# Fitting a helix to the strands and loops of a DUF4399 domain

A surface made of strands and loops poses a mixed chemical problem. Its greasy side chains favor burial, but among them lie charges and backbone groups that give up water when covered and need new partners. This was the surface facing an 81-residue helical minibinder aimed at a bacterial DUF4399 domain-containing protein. The structures here were modeled, so every effect on binding is a prediction too.

Target sequence: MQTHTLRMTTVLLASLAAARCGQPASAEPRVFFVQPQDDAAVKSPVRLEFGVENFQVAAVPQAEVKETRPNLGHHHVAVDADCLPPGSVIPRAAPWVHFGDGKNVIDMQLPAGQHRLTLQIGDDLHRTIDGLCSRVTVNVTE

Starting binder: NELDRILDELEKVVELAIEKMAKADSPEDREIIKKLLKKYEKIIAKIESKPEEEFTEKQKARLFRAQILLNAAITQYLYGQ

In silico complex, binder last:
């Protein structure tokens, strides 16, 4: 009886390792809305949930920032504003909201109607990073 | 016209509320913000009591923008950093 089970398991692991082909490629950092989905119809308050890939989200340091940390930043949201050019300082004014504590989920009150939401990463000095912006349209119902 | 006066008042209250929320650092400031938000709500209720067809597209855009700006500022005030 059964030494075949161990050999078949070993072969399967080797096959899986080969199949793993180490993926690649997708080292590019990105930011995206987990909620809402593009063109979603939702009620206010709107649950906003943010996600990242190949990037770290953390709170801005409490101490004076002399240098930014590579591949690390925090979320910002704007209502009805465009993605900012790379290296821009994100305004500390409406319609921009800064989540410098590193949070990635909030509820936002919005008037009924269509809104374009912009999710923008900024570094420890609140400067934008190339490619780290995403936008969705939301239809807010009463 | 009456709708323009109401929107002028709305925009003034929104501007004051945003400014106060940006600089708030005391219980007294939080009370002033609460009063401004209550005044805002009364103005919105007055606007909502009127038929939509009384508003021009420009007046609707003023209302929409004011609400967006205030709600972004409230979100920053409550949850932002």
């Amino acid at each position: 009886m059964q030494t075949h089970t161990l050999r078949m398991t070993t072969v399967l692991l080797a096959s899986l390792a080969a199949a793993r082909c180490g993926q690649p490629a997708s080292a590019e950092p990105r930011v995206f809305f987990v909620q809402p989905q593009d063109d979603a119809a939702v009620k206010s308050p709107v649950r906003l949930e943010f996600g990242v890939e190949n990037f770290q989200v953390a709170a801005v340091p409490q101490a004076e920032v002399k240098e930014t940390r590579p591949n690390l930043g925090h979320h910002h949201v704007a209502v009805d504003a465009d993605c900012l050019p790379p290296g821009s300082v994100i305004p500390r004014a409406a319609p921009w909201v800064h989540f410098g504590d590193g949070k990635n989920v909030i509820d936002m009150q919005l008037p009924a109607g269509q809104h374009r939401l912009t999710l923008q990463i900024g570094d420890d000095l609140h400067r934008t990073i190339d490619g780290l912006c995403s936008r969705v349209t939301v239809n807010v119902t009463e | 016209n009456e709708l323009d006066r109401i929107l002028d008042e709305l925009e003034k209250v929104v501007e004051l509320a945003i400014e106060k929320m940006a600089k708030a650092d005391s219980p007294e400031d939080r009370e002033i913000i609460k009063k401004l938000l209550k005044k805002y709500e009364k103005i919105i209720a007055k606007i909502e009591s009127k038929p939509e067809e009384e508003f021009t597209e420009k007046q609707k855009a003023r209302l929409f923008r004011a609400q967006i700006l205030l709600n972004a500022a409230i979100t920053q005030y409550l949850y932002g950093q």

The binder made contact through its third helix and short tail. A script chose the changes, applying each set to the running best, which at first was the starting binder.

## The two ends of the contact helix

Variant F64→L/T75→A was predicted to lower affinity sharply. The binder's F64 had rested against the target's P111 and H115, and its T75 against V97 and M108. With both side chains smaller, no reliable complex emerged, and the loss could not be assigned to either.

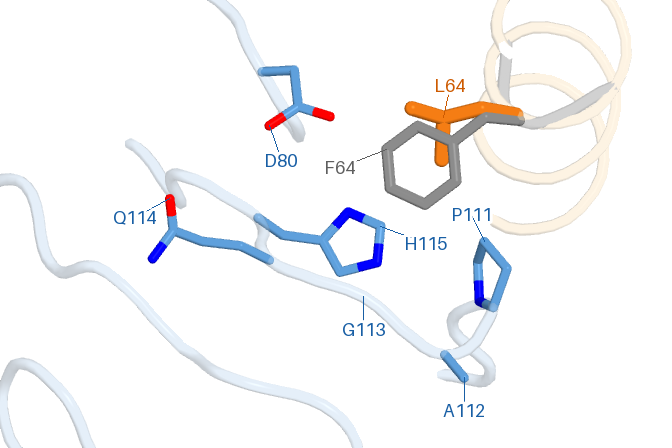
F64→L overlaid on the earlier pose near target P111 and H115, with the old side chain gray, the new one orange and target residues blue. Dashes in these pictures mark polar contacts in a single prediction; the text counts only contacts that most of the models share.

With I68→W/Q76→Y/Y79→F/G80→N, predicted binding came out far weaker than for the running best. The binder's I68 had nestled among target V79, P111 and H115, while its Q76 had hydrogen-bonded to the target backbone at H98. Large rings may have crowded these spots, but the binding mode was too uncertain to tell.

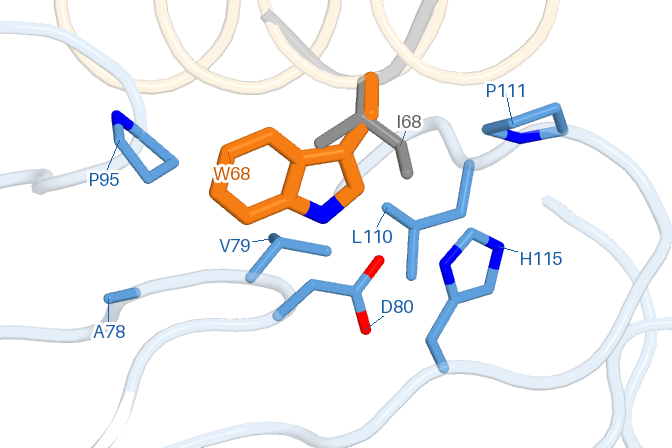
I68→W overlaid on the earlier pose, with target V79, P111 and H115.

I'd call F64→Y/I68→A a heavy loser for predicted binding. Both original residues had leaned on the target's P111 and H115. Alanine would leave much of isoleucine's space empty, which may be why this design found no dependable fit.

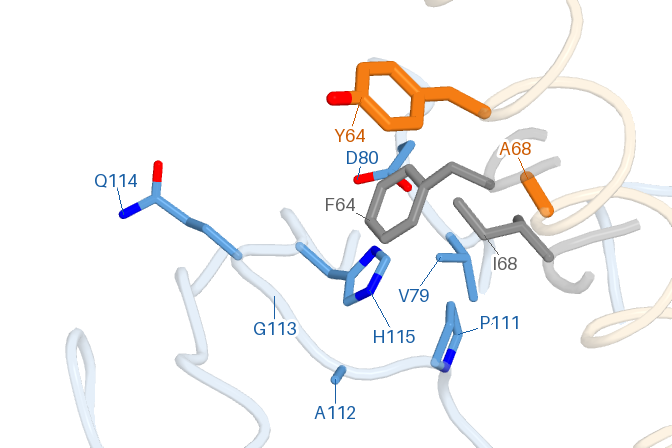
I68→A and F64→Y beside target V79, P111 and H115.

## Along the target's backbone

The N71→Y/Q76→P variant, set against the running best, was a far weaker binder in the model, with no convincing placement. The binder's N71 and Q76 had hydrogen-bonded to the target backbone at Q109 and H98, respectively. Both amides were now gone, and proline also tends to disrupt a helix.

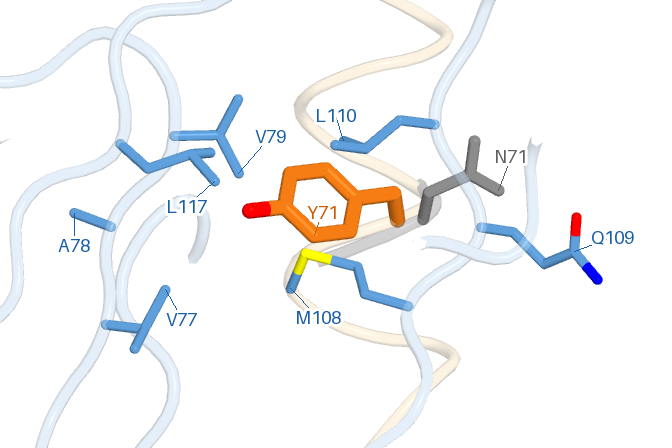
N71→Y overlaid on the earlier pose near target M108, Q109 and L110.

The F64→L/Q67→F change seemed to hurt predicted binding. Leucine still touched the target's P111 and H115, and the new phenylalanine reached L110 as well as P111. However, the binder's N71 lost its bond to the Q109 backbone, perhaps a cost that extra greasy contact could not repay.

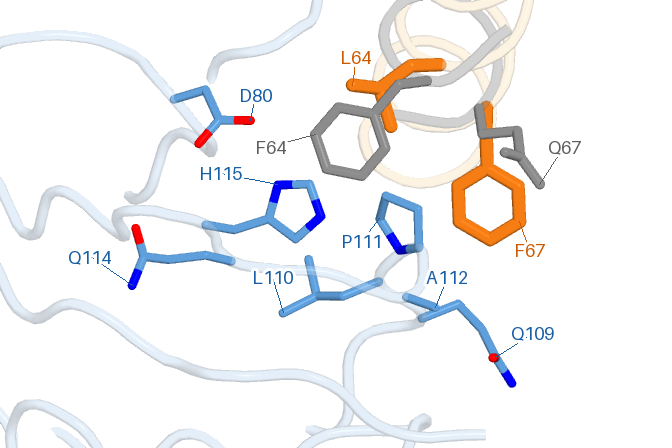
F64→L and Q67→F with target L110, P111 and H115.

Introducing F64→Y/N71→D/T75→D/Q76→L greatly lowered the binder's computed affinity and left its position unresolved. Neither aspartate nor leucine can donate a side-chain hydrogen bond as the old amides could. A charge at binder position 75 may also have been costly beside the target's oily V97 and M108.

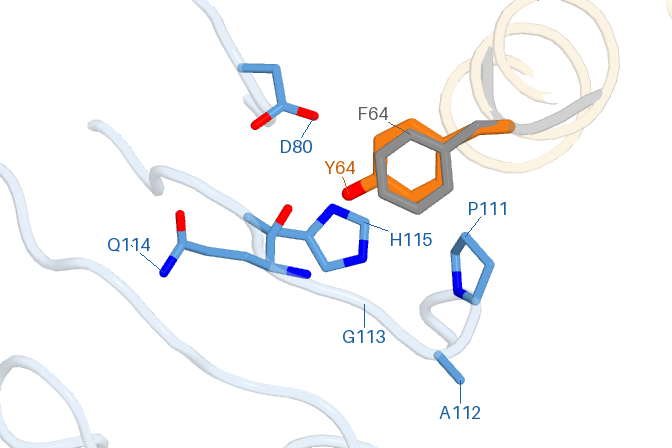
F64→Y overlaid on the earlier pose near target D80, P111 and H115.

## The flank beside the target's A94 and P95

Variant F64→L/L69→A was predicted to roughly preserve affinity. Leucine kept only the target's P111, and alanine merely grazed A94, where L69 had covered A94 and P95. New contacts may have compensated: the binder's A72 reached A94, and its T75 and Y79 reached F99. Since F64→L was tolerated here, T75→A became the likelier culprit in the first design.

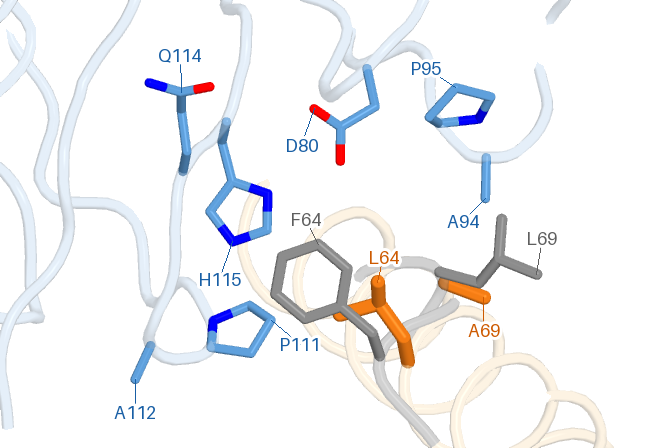
F64→L and L69→A with target A94, P95 and P111.

With L69→F/A72→G/Y79→L/G80→D, modeled binding came out weaker than for the running best. Phenylalanine retained the target's A94 and P95, but glycine gave up P95 and could have loosened the helix. Leucine touched target F99 and I106 without the old backbone bond to K103, and the new aspartate found no lasting partner. The binder's Q81 also lost its backbone bond to target H98.

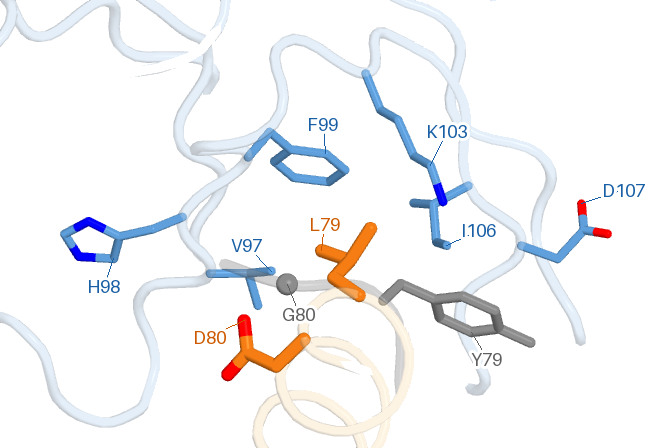
Y79→L and G80→D near target F99, K103 and I106.

## The middle of the helix

I'd call N71→Q/Q76→I a loser by a wide margin in the predictions, which gave no trustworthy complex. Glutamine kept an amide at binder position 71, but on a longer arm. Isoleucine could not replace the side-chain bond to the target's H98 backbone, a plausible source of trouble.

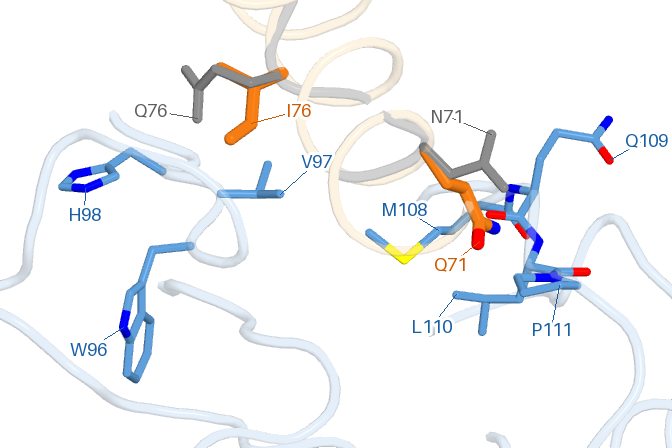
N71→Q and Q76→I overlaid on the earlier pose, with target V97, H98 and Q109.

The L69→A/A72→E variant was a much weaker predicted binder than the running best and had no settled orientation. L69→A had been tolerated in other company, so suspicion fell on glutamate. It put a long, charged side chain where the binder's small A72 had met target P95.

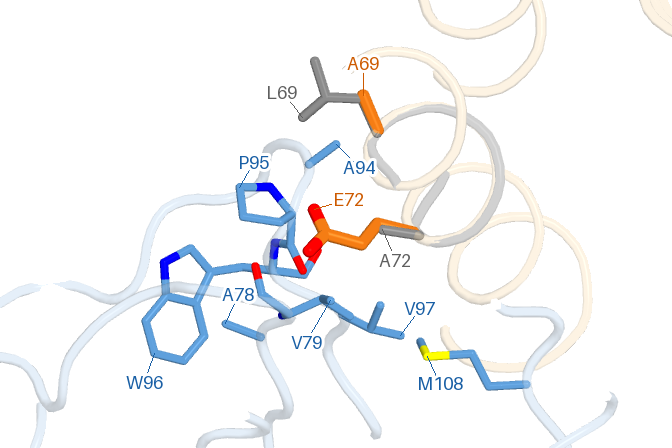
A72→E and L69→A overlaid on the earlier pose near target A94, P95 and V97.

The T75→W/Q76→E/G80→A/Q81→M change seemed to hurt badly, with no credible docking predicted. Tryptophan may have been too large for threonine's place against target V97 and M108. Glutamate resembles glutamine in shape but lacks its donor for the target's H98 backbone. The tail changes further blurred the cause.

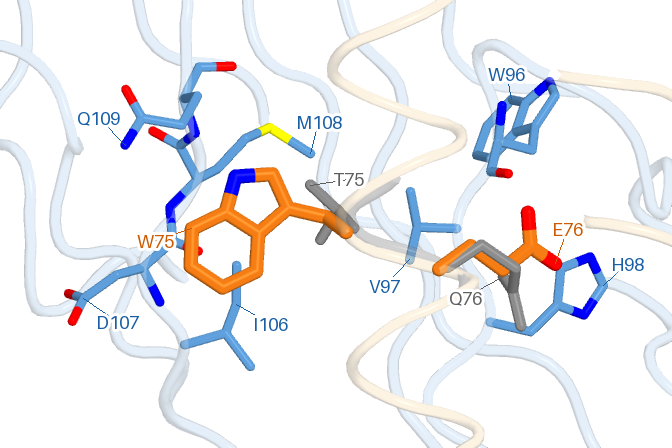
T75→W and Q76→E overlaid on the earlier pose, with target V97, H98 and M108.

## Around the target's P111 and Q109

Introducing F64→R/N71→H raised the predicted affinity, and this design became the running best. Where phenylalanine had offered nonpolar contact, arginine formed a salt bridge with the target's D80 and hydrogen bonds to H115 and the Q114 backbone. Histidine lay across target Q109, L110 and P111. The old bond from position 71 to the Q109 backbone disappeared, but the binder's T75 now made one. Better polar pairing probably helped, though neither change was tested alone.

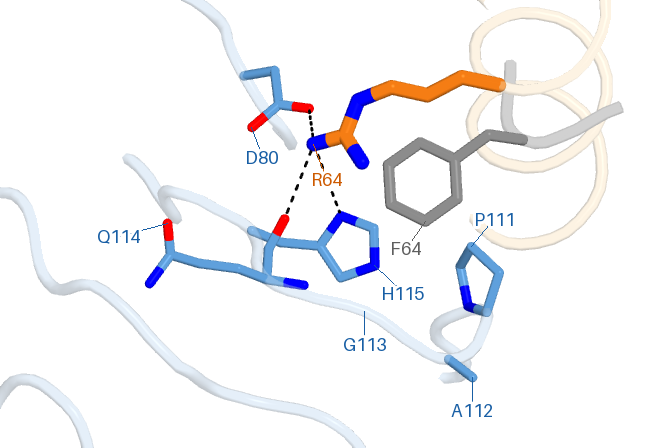
F64→R with target D80, Q114 and H115.

Variant I74→M/Q76→R was predicted to weaken binding severely, leaving no reliable arrangement. The binder's I74 had touched target Q109. Arginine can donate hydrogen bonds, but its length and charge may have suited the target's H98 backbone less well than glutamine did.

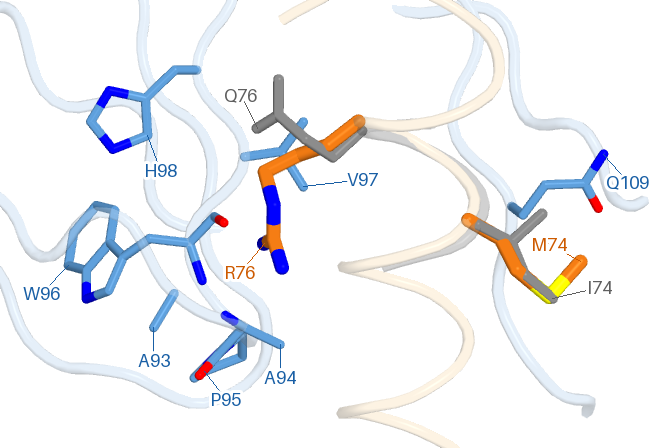
Q76→R and I74→M overlaid on the earlier pose near target V97, H98 and Q109.

With Q67→K/I68→V, computed binding came out stronger than for the running best, and both changes were carried forward. Lysine kept the contact with target P111, while valine held V79 and let go of H115. The binder's Q81 gained hydrogen bonds to target D101 and the G100 backbone. The helix may have settled slightly differently, since the local contacts did not explain the gain.

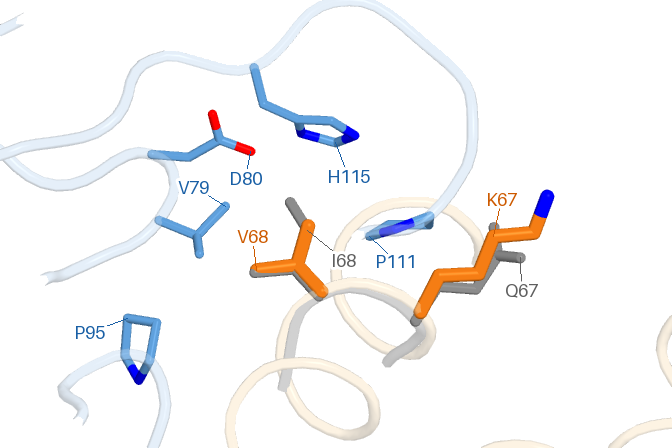
I68→V and Q67→K with target V79, P111 and H115.

I'd call K67→I/H71→L/I74→S/T75→M a major loser for modeled binding. Isoleucine still met the target's P111, but leucine at 71 no longer did, and serine lost Q109. Methionine stayed against target V97 and M108 while giving up F99 and the bond to the Q109 backbone. This suggested that threonine's hydroxyl mattered, although the other losses could share the blame.

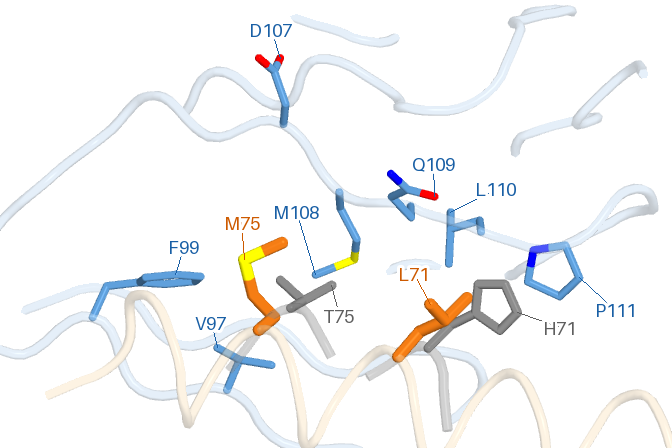
T75→M and H71→L near target V97, M108, Q109 and P111.

## The rim and the outer helices

The E48→R/A73→S variant was predicted to bind about as well as the running best and was not kept. Binder position 48, on the second helix, stayed clear of the target, and position 73 only brushed target A94 before and after. The binder's Q81 lost bonds to the target's G100 and D101 backbone at little apparent cost.

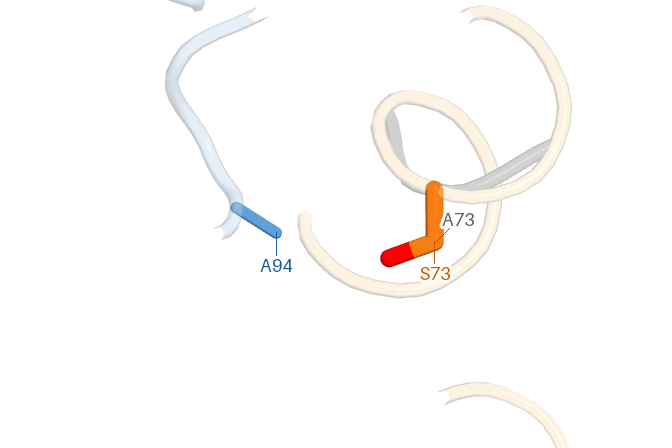
A73→S beside target A94.

The P51→S/H71→F change seemed to do little to predicted binding, so the running best stood. Position 51 lay in a binder loop without lasting target contact. Phenylalanine covered the same target Q109, L110 and P111 as histidine, suggesting that a flat ring mattered more there than its nitrogens. The binder's Y79 also gained a hydrogen bond to Q109, without evident benefit.

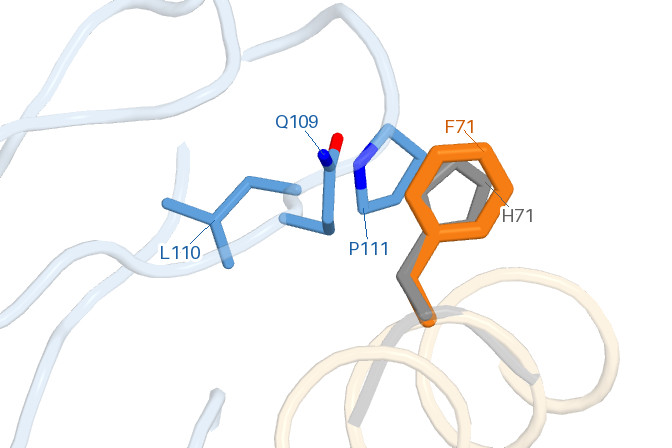
H71→F with target Q109, L110 and P111.

Introducing E15→K/K20→V/I74→L/Y79→H raised the computed affinity and gave a new running best. Binder positions 15 and 20, on the first helix, had no steady target contact. Leucine stayed against target Q109, joined by the binder's T75 and L78. Tyrosine had rested on target D107, whereas histidine sat among F99, D101 and I106 and hydrogen-bonded to D101. That fit may have outweighed the binder's Q81 losing its bonds to the target backbone, though no change was isolated.

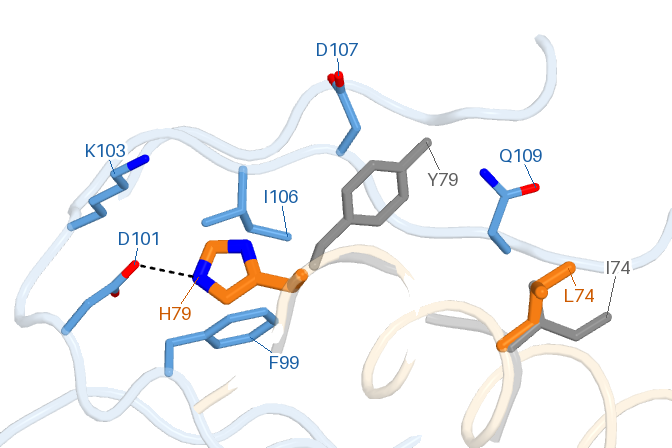
Y79→H and I74→L with target F99, D101, I106 and Q109.

## What this surface asks of a binder

That design was the overall best, with a confidently modeled interface and far stronger predicted binding than the start.

Final binder: NELDRILDELEKVVKLAIEVMAKADSPEDREIIKKLLKKYEKIIAKIESKPEEEFTEKQKARLRRAKVLLHAALTQYLHGQ

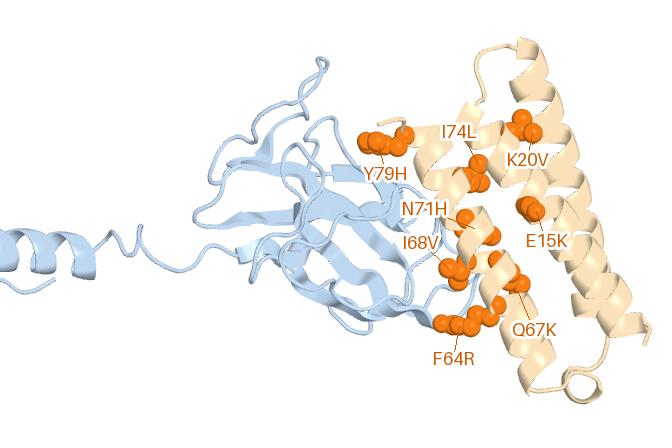
The final complex, with the target pale blue, the binder pale orange and side chains that differ from the start as orange spheres.

The predictions favor a helix with polar partners at both ends: arginine at binder position 64 for the target's D80, Q114 and H115, and histidine at 79 for D101. Between them, they favor a modest branched side chain at 68 against target V79, histidine or phenylalanine at 71 over Q109 to P111, and alanine at 72 against A94 and P95. Lysine at 67 and leucines at 69, 74 and 78 fill out the edges.

Above all, they favor keeping the binder's T75 and Q76, which combine close contact around target V97 with hydrogen bonds to the Q109 and H98 backbone. Every design that replaced either fared far worse, though always alongside other changes. The predictions also argue against charge at 72 or 75, very large or very small residues at 68, and adding greasy contact at the expense of the target backbone's hydrogen-bond partners.